Substitutions in a minibinder against thiamine thiazole synthase

The target was thiamine thiazole synthase from Thermotoga maritima.

Target sequence: MSMRDVLISRLIVERYFEKLRNSLELDVAIVGAGPSGLTAAYELAKNGFRVAVFEERNTPGGGIWGGGMMFNEIVLEKELENFLKEVEIEYEVKEDHIVVDSVHFASGLLYRATKAGAIVFNNVSVEDVAVQNGRVCGVVVNWGPTVRLGLHVDPITVKASFVVDGTGHPANVVSLLAKRGLVEMKTEFPMDADEAEKFVVDNTGEIFPGLLVSGMAVCAVHGGPRMGPIFGGMILSGQKVARIVSERLR

Starting binder sequence: SDEEYDELLEEHISLYYQIDEAMSELYQTDDEDEREELKEELEDLYQQKNSTMFQIIQYMDQNSN

Predicted structure:
Amino acid sequence: MSMRDVLISRLIVERYFEKLRNSLELDVAIVGAGPSGLTAAYELAKNGFRVAVFEERNTPGGGIWGGGMMFNEIVLEKELENFLKEVEIEYEVKEDHIVVDSVHFASGLLYRATKAGAIVFNNVSVEDVAVQNGRVCGVVVNWGPTVRLGLHVDPITVKASFVVDGTGHPANVVSLLAKRGLVEMKTEFPMDADEAEKFVVDNTGEIFPGLLVSGMAVCAVHGGPRMGPIFGGMILSGQKVARIVSERLR
Amino acid sequence: SDEEYDELLEEHISLYYQIDEAMSELYQTDDEDEREELKEELEDLYQQKNSTMFQIIQYMDQNSN
């Protein structure tokens, strides 16, 4: 191993451990780096809250990268134009709708969230939540490779005042509580796509003391529709969950 | 001490390379007994790596005030 290789390794380790050290006690732990999670992370970080996003995959962004209909383009409601201007994501307006390259959108949103101070821990899986006195107060995480291989390695507990389940259709964090009998997950699904987006935004919020749900996880928890690529609702849901948490932390 | 910190860091980096080697071997073998042995080795290596990580973080905490 060369002297340069040793130096590089030391710099990586020191930087990562300082980042982890500063993330062991959070205002908000967000699980899942999809559209709602990254939006919430951006909004919280820009307002000065200590926020980290835990993403089990190596690449944050979730479904944003693929865009709509397996073409890397996203169509959004015109009402989100001010948000796109704020985060400095380039877009076009066509037929009274926003159209944006999904690779650009994913990259831009991730850049803005991390620049605002949100820390993204990719390739790190949330295995459990910490519950104390009837309240979710943190997340229990492990390295992606150890979880994927089924290795029995002691996990890391991260304290957080609030936890947001932004894991999409699986609603992985809420499911952990459901297995314990602490919450219920519904099975009915509305049929209307327009109703589905409103359903996601309306039902974004706290489902157990200290645990909130956003994005498509809302549908899995409350029995909403399994929808196609509706990124506008997921962004609005991320904004809403950030507002709820911000008001609760003040 | 600075020497203790440097030793912990070197140990952590060494464990990373040992894990990398064991992972490489695991991906190259189809034998289930050998794969299980490699997984047990990986468990032990990850436990040691995590232990050095927390010791380094503890050192950082003690020297950040």
């Amino acid at each position: 191993m060369s002297m340069r290789d040793v130096l590089i390794s030391r710099l990586i380790v020191e930087r990562y451990f300082e980042k982890l050290r500063n993330s062991l006690e959070l205002d908000v732990a967000i699980v899942g780096a999809g559209p709602s999670g990254l939006t919430a992370a951006y909004e919280l970080a820009k307002n000065g809250f200590r926020v980290a996003v835990f993403e089990e995959r190596n690449t944050p962004g979730g479904g944003i990268w693929g865009g709509g209909m397996m073409f890397n383009e996203i169509v959004l409601e015109k009402e989100l134009e001010n948000f796109l201007k704020e985060v400095e994501i380039e877009y076009e307006v066509k037929e009274d709708h926003i159209v944006v390259d999904s690779v650009h959108f994913a990259s831009g949103l991730l850049y803005r969230a991390t620049k605002a101070g949100a820390i993204v821990f990719n390739n790190v899986s949330v295995e459990d939540v910490a519950v104390q006195n009837g309240r979710v107060c943190g997340v229990v995480v492990n390295w992606g490779p150890t979880v994927r291989l089924g290795l029995h390695v002691d996990p890391i507990t991260v304290k957080a005042s609030f936890v947001v389940d932004g894991t999409g259709h699986p609603a992985n964090v809420v499911s952990l509580l459901a297995k314990r009998g602490l919450v219920e997950m519904k099975t009915e699904f509305p049929m209307d796509a327009d109703e589905a987006e409103k359903f996601v935004v309306d039902n974004t919020g706290e489902i157990f003391p200290g645990l909130l749900v956003s994005g498509m996880a809302v549908c899995a928890v409350h029995g909403g529709p399994r929808m196609g690529p509706i990124f506008g609702g997921m962004i609005l849901s991320g904004q809403k969950v950030a507002r709820i948490v911000s008001e609760r932390l003040r | 001490s600075d020497e203790e910190y440097d030793e912990l860091l070197e140990e952590h980096i060494s464990l990373y390379y040992q894990i990398d080697e064991a992972m490489s071997e695991l991906y190259q073998t189809d034998d289930e007994d050998e794969r299980e042995e490699l997984k047990e080795e990986l468990e032990d290596l990850y436990q040691q790596k995590n232990s050095t990580m927390f010791q380094i973080i503890q050192y950082m905490d003690q020297n950040s005030n």

All structures and binding effects described here were computed, and none were measured.

1. The starting binder, the first parent sequence, received methionine in place of Leu8, valine in place of Ile13, asparagine in place of Tyr17 and phenylalanine in place of Ile57. Predicted binding stayed put. On the binder's second helix, Phe57 kept target Phe17, Leu20 and Arg21 and also reached Leu24. On the first helix, Val13 lost target Arg10, Asn17 only grazed target Met1, and position 8 made no lasting contact. Gains and losses may have cancelled, and nothing was carried forward.

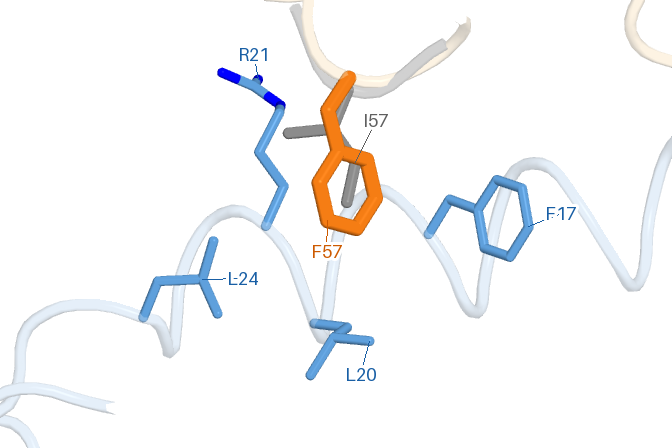
Phenylalanine (orange) in place of Ile57 (gray), with target Phe17, Leu20, Arg21 and Leu24 (blue). Dashes in these pictures mark polar contacts in a single prediction; the text goes by what most predictions agree on, which may be fewer bonds.

2. With phenylalanine in place of Tyr46 and leucine in place of Ile57, both on the second helix, predicted affinity was maintained. Phe46 lay against target Trp143, Thr146, Leu151 and Val153 as tyrosine had, suggesting that the hydroxyl added little. Leu57 kept target Phe17 and Arg21 but lost Leu20. The parent sequence stayed.

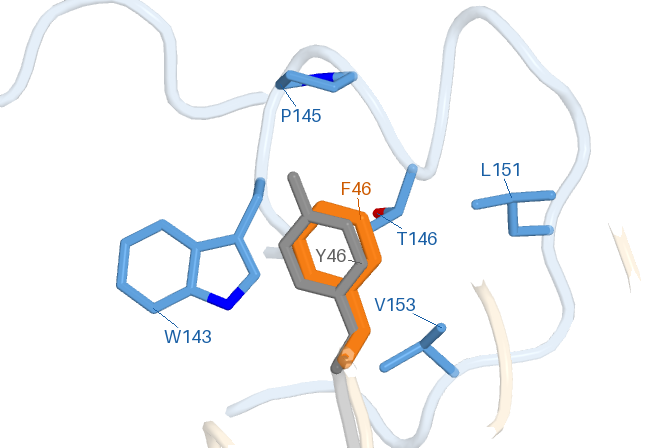
Phenylalanine in place of Tyr46, with target Trp143, Thr146, Leu151 and Val153.

3. The candidate with alanine in place of Ser24 and glutamine in place of Glu43 was predicted to bind about as well as the parent sequence, which was retained. Position 24 had no steady target contact either way. Gln43, on the second helix, lost its packing against target Leu151 but kept the hydrogen bond to the backbone of target His152, a bond that needs no charge.

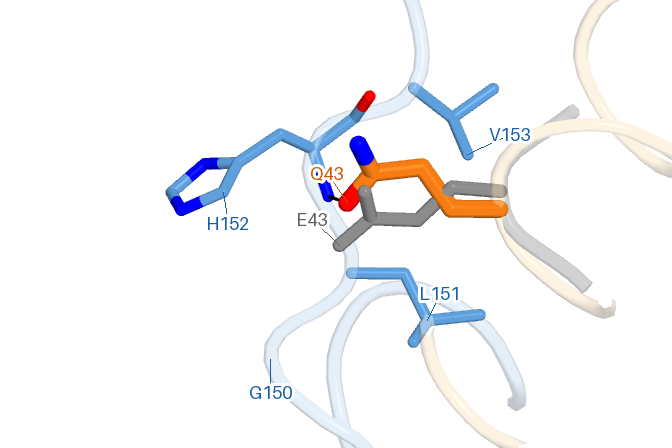
Glutamine in place of Glu43, with target Leu151, His152 and Val153.

4. Next came valine in place of His12, valine in place of Ile13, alanine in place of Glu37 and arginine in place of Met60. Predicted binding went down sharply. Met60, late in the second helix, had rested on target Phe17 and Arg21. Arg60 formed a salt bridge with target Glu18, but left Phe17 and brought its positive charge close to Arg21. Both valines kept their positions' contacts and Ala37 made none, while binder Tyr5 lost target Glu14 and binder Leu9 lost target Arg10. Repulsion and a loosened first helix may both have contributed. The candidate was dropped.

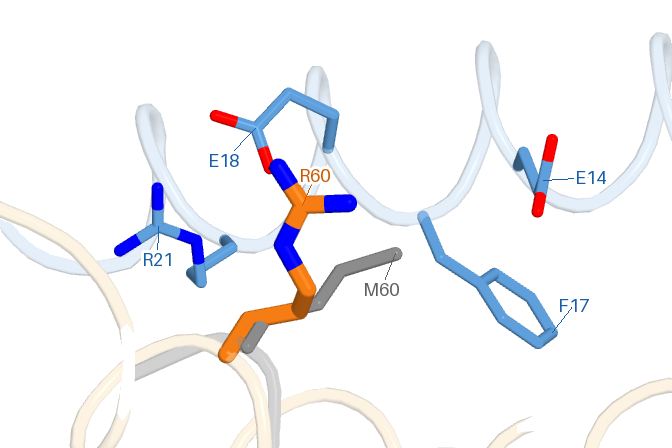
Arginine in place of Met60, with target Glu14, Phe17, Glu18 and Arg21.

5. With tryptophan in place of Phe54 and phenylalanine in place of Ile57, predicted affinity increased over the parent sequence. Trp54 kept target Ile156, Phe57 kept target Phe17, Leu20 and Arg21, and both larger side chains reached target Leu24. Wider coverage of this hydrophobic patch plausibly outweighed the packing lost between binder Met53 and target Leu20, and between binder Asp61 and target Arg21. Neither substitution was tested alone. The candidate became the parent sequence.

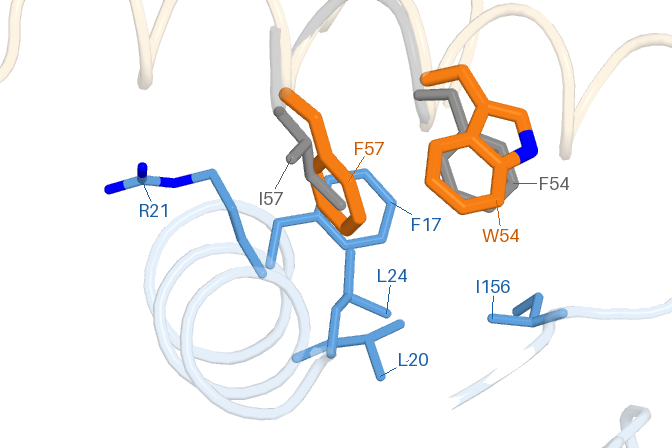
Tryptophan in place of Phe54 and phenylalanine in place of Ile57, with target Phe17, Leu20, Arg21, Leu24 and Ile156.

6. This candidate had aspartate in place of Glu10, alanine in place of Glu25, lysine in place of Met60 and glutamate in place of Ser64. Versus the parent sequence, it was modelled as an equally good binder. Asp10 gained a salt bridge to target Arg10, and Glu64, in the terminal loop, gained one to target Arg21, though near the like charge of target Glu18. Lys60 kept target Arg21 but lost Glu14 and Phe17, and position 25 stayed out of contact. The new ion pairs may only have offset these costs. None of the substitutions was kept.

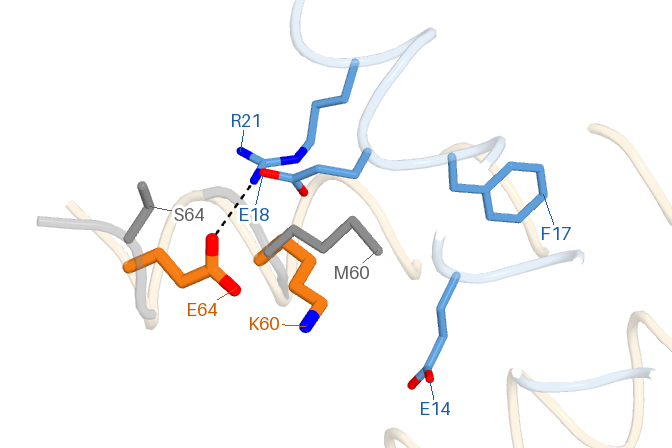
Lysine in place of Met60 and glutamate in place of Ser64, with target Glu14, Phe17, Glu18 and Arg21.

7. With aspartate in place of Glu10 and aspartate in place of Tyr27, both on the first helix, predicted binding held level. Asp10 again paired with target Arg10, and position 27 had no steady partner before or after. Salt bridges compete with water, which may explain why this one brought no evident gain. The parent sequence was unchanged.

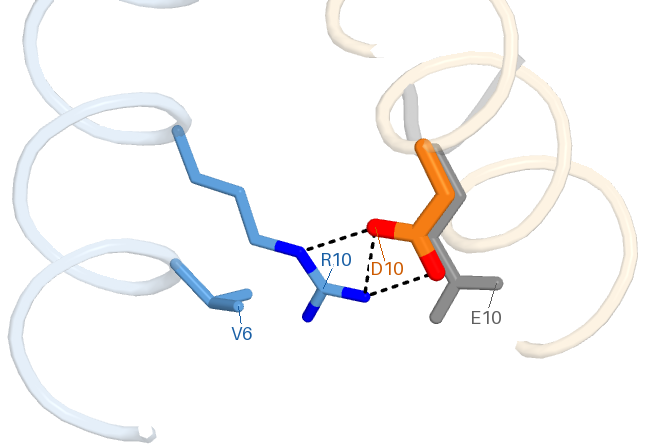
Aspartate in place of Glu10, with target Val6 and Arg10.

8. With tryptophan in place of Tyr17 and tryptophan in place of Met53, predicted affinity decreased greatly. Binder Tyr17 had touched target Met1, and binder Met53 had sat among target Phe17, Trp143 and Ile156. The candidate could not be placed reliably on the target, so its contacts were unknown. A rigid indole may have been too bulky where flexible methionine had fitted, although Trp17 could also have contributed. Both were discarded.

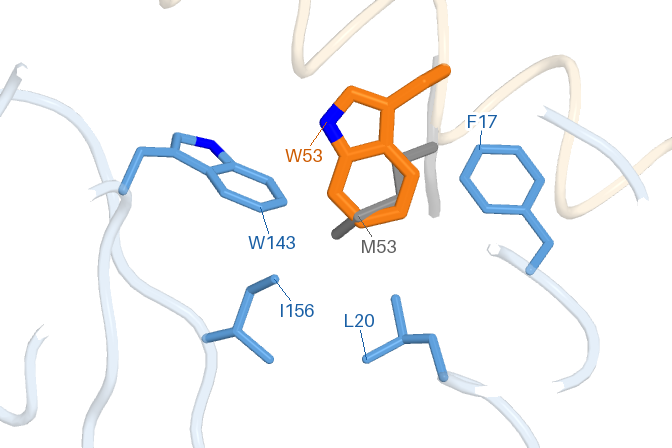
Tryptophan in place of Met53, with target Phe17, Leu20, Trp143 and Ile156.

9. The next candidate carried glycine in place of Ser1, valine in place of His12, methionine in place of Lys49 and glutamate in place of Ser64. Versus the parent sequence, it was predicted to be the stronger binder. Lys49, on the second helix, had lacked a steady partner, whereas Met49 lay against target Trp143, a favorable pairing of thioether and aromatic ring. Glu64 formed a salt bridge with target Arg21, Val12 kept target Val13 and Phe17, and Gly1 made no contact. Val12 and Glu64 had each appeared in candidates that did not improve, which hinted at Met49 without isolating it. All four entered the parent sequence.

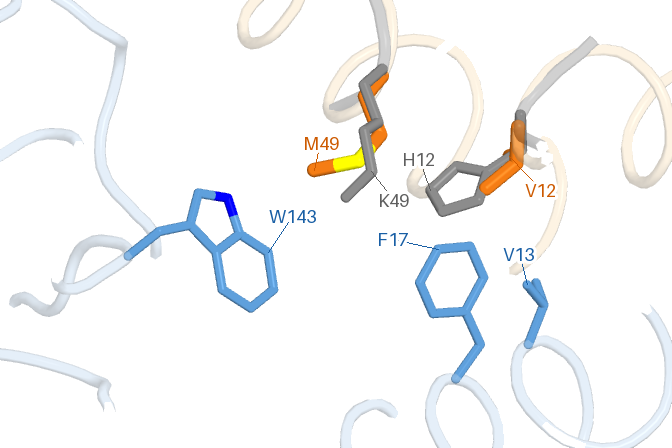
Valine in place of His12 and methionine in place of Lys49, with target Val13, Phe17 and Trp143.

10. With valine in place of Ile13 and asparagine in place of Tyr17, computed binding stayed put. Val13 still met target Ser9 and Arg10, while the shorter Asn17 scarcely reached target Met1. Binder Glu10 gained a salt bridge to target Arg10, perhaps compensating. The parent sequence stood.

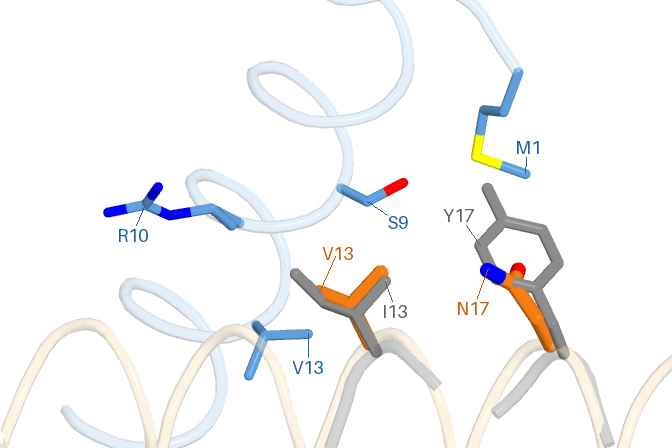
Valine in place of Ile13 and asparagine in place of Tyr17, with target Met1, Ser9 and Arg10.

11. With glutamine in place of Leu9 and leucine in place of Met53, predicted affinity fell far below that of the parent sequence. Leu53 kept target Phe17 and Trp143 but lost Leu20 and Ile156, and neighboring binder Trp54 lost target Leu24 and Ile156. Branched leucine may have lacked methionine's reach. On the first helix, polar Gln9 touched target Val13 instead of Glu14, and binder Tyr5 lost its hydrogen bond to that glutamate. Either substitution could have been responsible, and neither was kept.

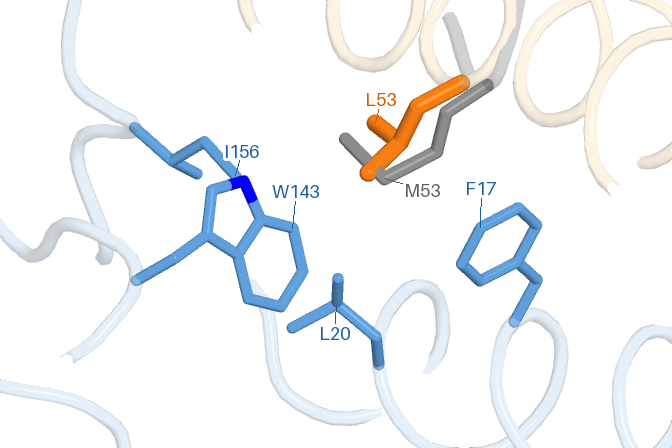
Leucine in place of Met53, with target Phe17, Leu20, Trp143 and Ile156.

12. The candidate with valine in place of each of Tyr46, Met53, Trp54 and Phe57 was predicted to be a much weaker binder than the parent sequence. These second-helix residues had covered a largely hydrophobic target surface, from Leu151 across Trp143 and Ile156 to Phe17 and Leu24. No dependable bound structure emerged. Valine was probably too short to cover that surface, and its branching also suits helices poorly. The candidate was set aside.

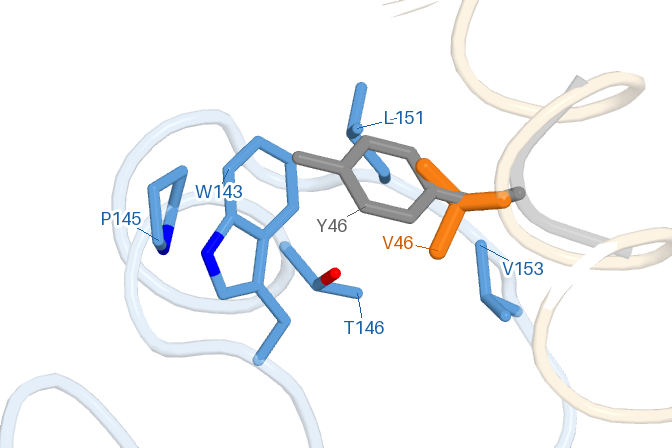
Valine in place of Tyr46, with target Trp143, Thr146, Leu151 and Val153.

13. With leucine in place of Tyr16 and alanine in place of Glu37, predicted binding went up. Tyr16, on the first helix, had made no steady target contact, and Leu16 only brushed target Val13. Position 37, on the second, remained out of contact. The contacts did not explain the gain, though both new residues favor helices and might have steadied the fold. This candidate became the parent sequence.

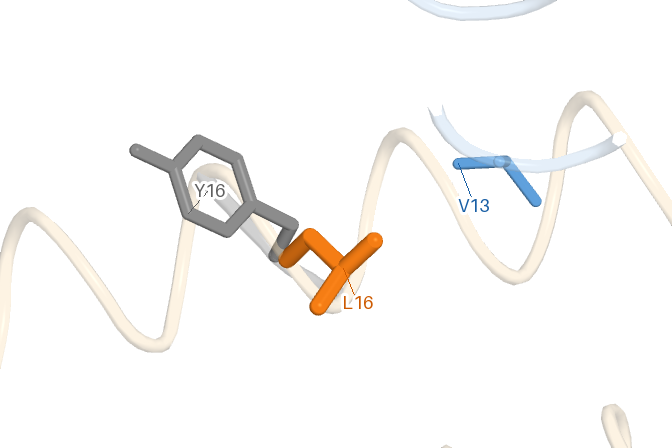
Leucine in place of Tyr16, with target Val13.

14. With phenylalanine in place of Tyr17 and isoleucine in place of Glu64, modelled affinity was maintained. Binder Phe17 still lay against target Met1 but lacked the hydrogen bond that tyrosine made to target Ser9 in this parent sequence. Ile64 gave up the salt bridge to target Arg21. Neither polar contact therefore seemed essential. The parent sequence was retained.

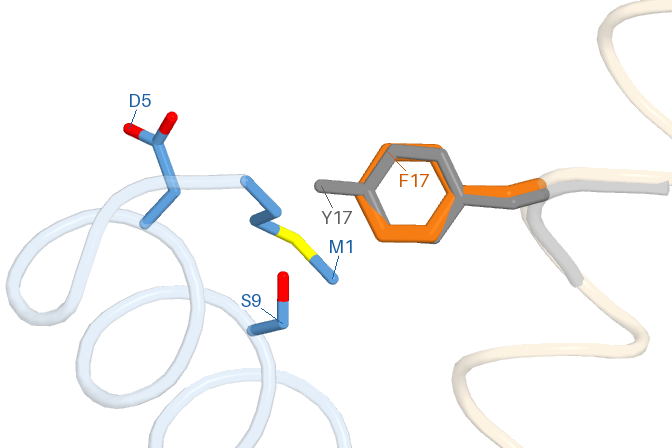
Phenylalanine in place of Tyr17, with target Met1, Asp5 and Ser9.

15. The candidate with phenylalanine in place of Tyr46 and lysine in place of Met49 was expected to be a weaker binder than the parent sequence. Phe46 kept all of tyrosine's partners and Lys49 still touched target Trp143, so contacts alone did not account for the decline. Since Phe46 had been tolerated in candidate 2, the likelier inference was that charged lysine suited the indole less well than methionine did. Neither substitution was adopted.

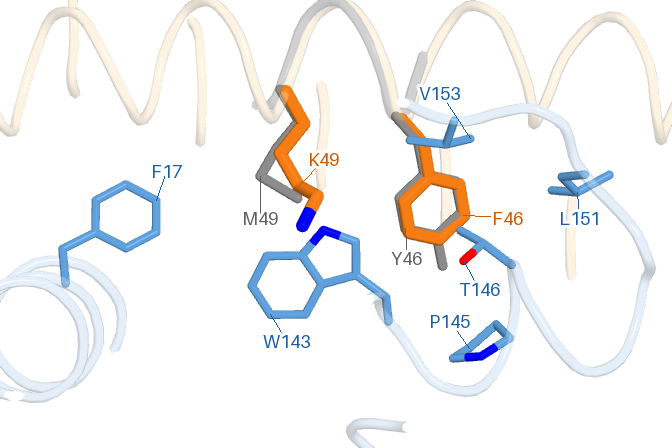
Phenylalanine in place of Tyr46 and lysine in place of Met49, with target Trp143, Thr146, Leu151 and Val153.

16. Valine in place of Ile13 and asparagine in place of Tyr17 were tried on the updated parent sequence, and predicted binding held steady. Asn17 lost the hydrogen bond to target Ser9 and most of the contact with target Met1, while Val13 touched target Met1 as well as Ser9 and Arg10. This region again appeared to tolerate smaller side chains. The parent sequence stayed.

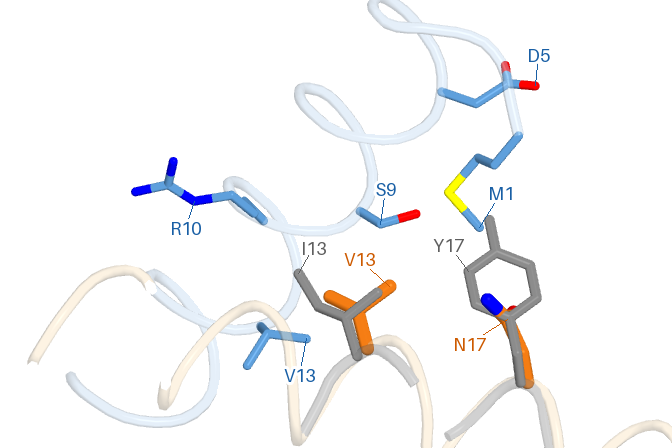
Valine in place of Ile13 and asparagine in place of Tyr17, with target Met1, Asp5, Ser9, Arg10 and Val13.

The best design was candidate 13, which also carried the substitutions of candidates 5 and 9. It was predicted to bind far better than the starting binder, with a confidently modelled interface.

Final binder sequence: GDEEYDELLEEVISLLYQIDEAMSELYQTDDEDEREALKEELEDLYQQMNSTMWQIFQYMDQNEN

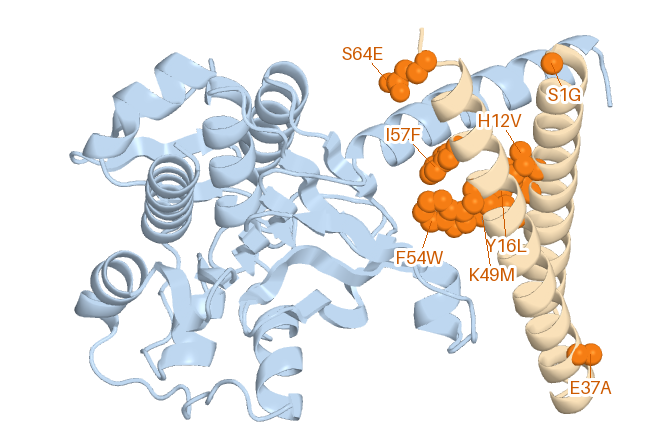
The final complex, with the target pale blue, the binder pale orange and side chains that differ from the start as orange spheres.

The predictions favored large, mostly nonpolar side chains along the binder's second helix: an aromatic ring at 46 against target Trp143, Leu151 and Val153, methionine at 49 on target Trp143, methionine at 53 among target Phe17, Leu20, Trp143 and Ile156, and tryptophan at 54 with phenylalanine at 57 reaching target Leu24. Around this core, binder Glu43, Gln47 and Asn50 hydrogen-bonded to the target backbone, and binder Tyr5 and Leu9 met target Glu14. Leu16 with Ala37 was also favored, for unclear reasons.

Binder positions 13, 17 and 64 tolerated change, and extra salt bridges brought no clear predicted gain. The changes to avoid, each seen only in combination, were shrinking the core to valine, tryptophan or leucine at 53, lysine at 49, glutamine at 9, and arginine at 60 beside target Arg21.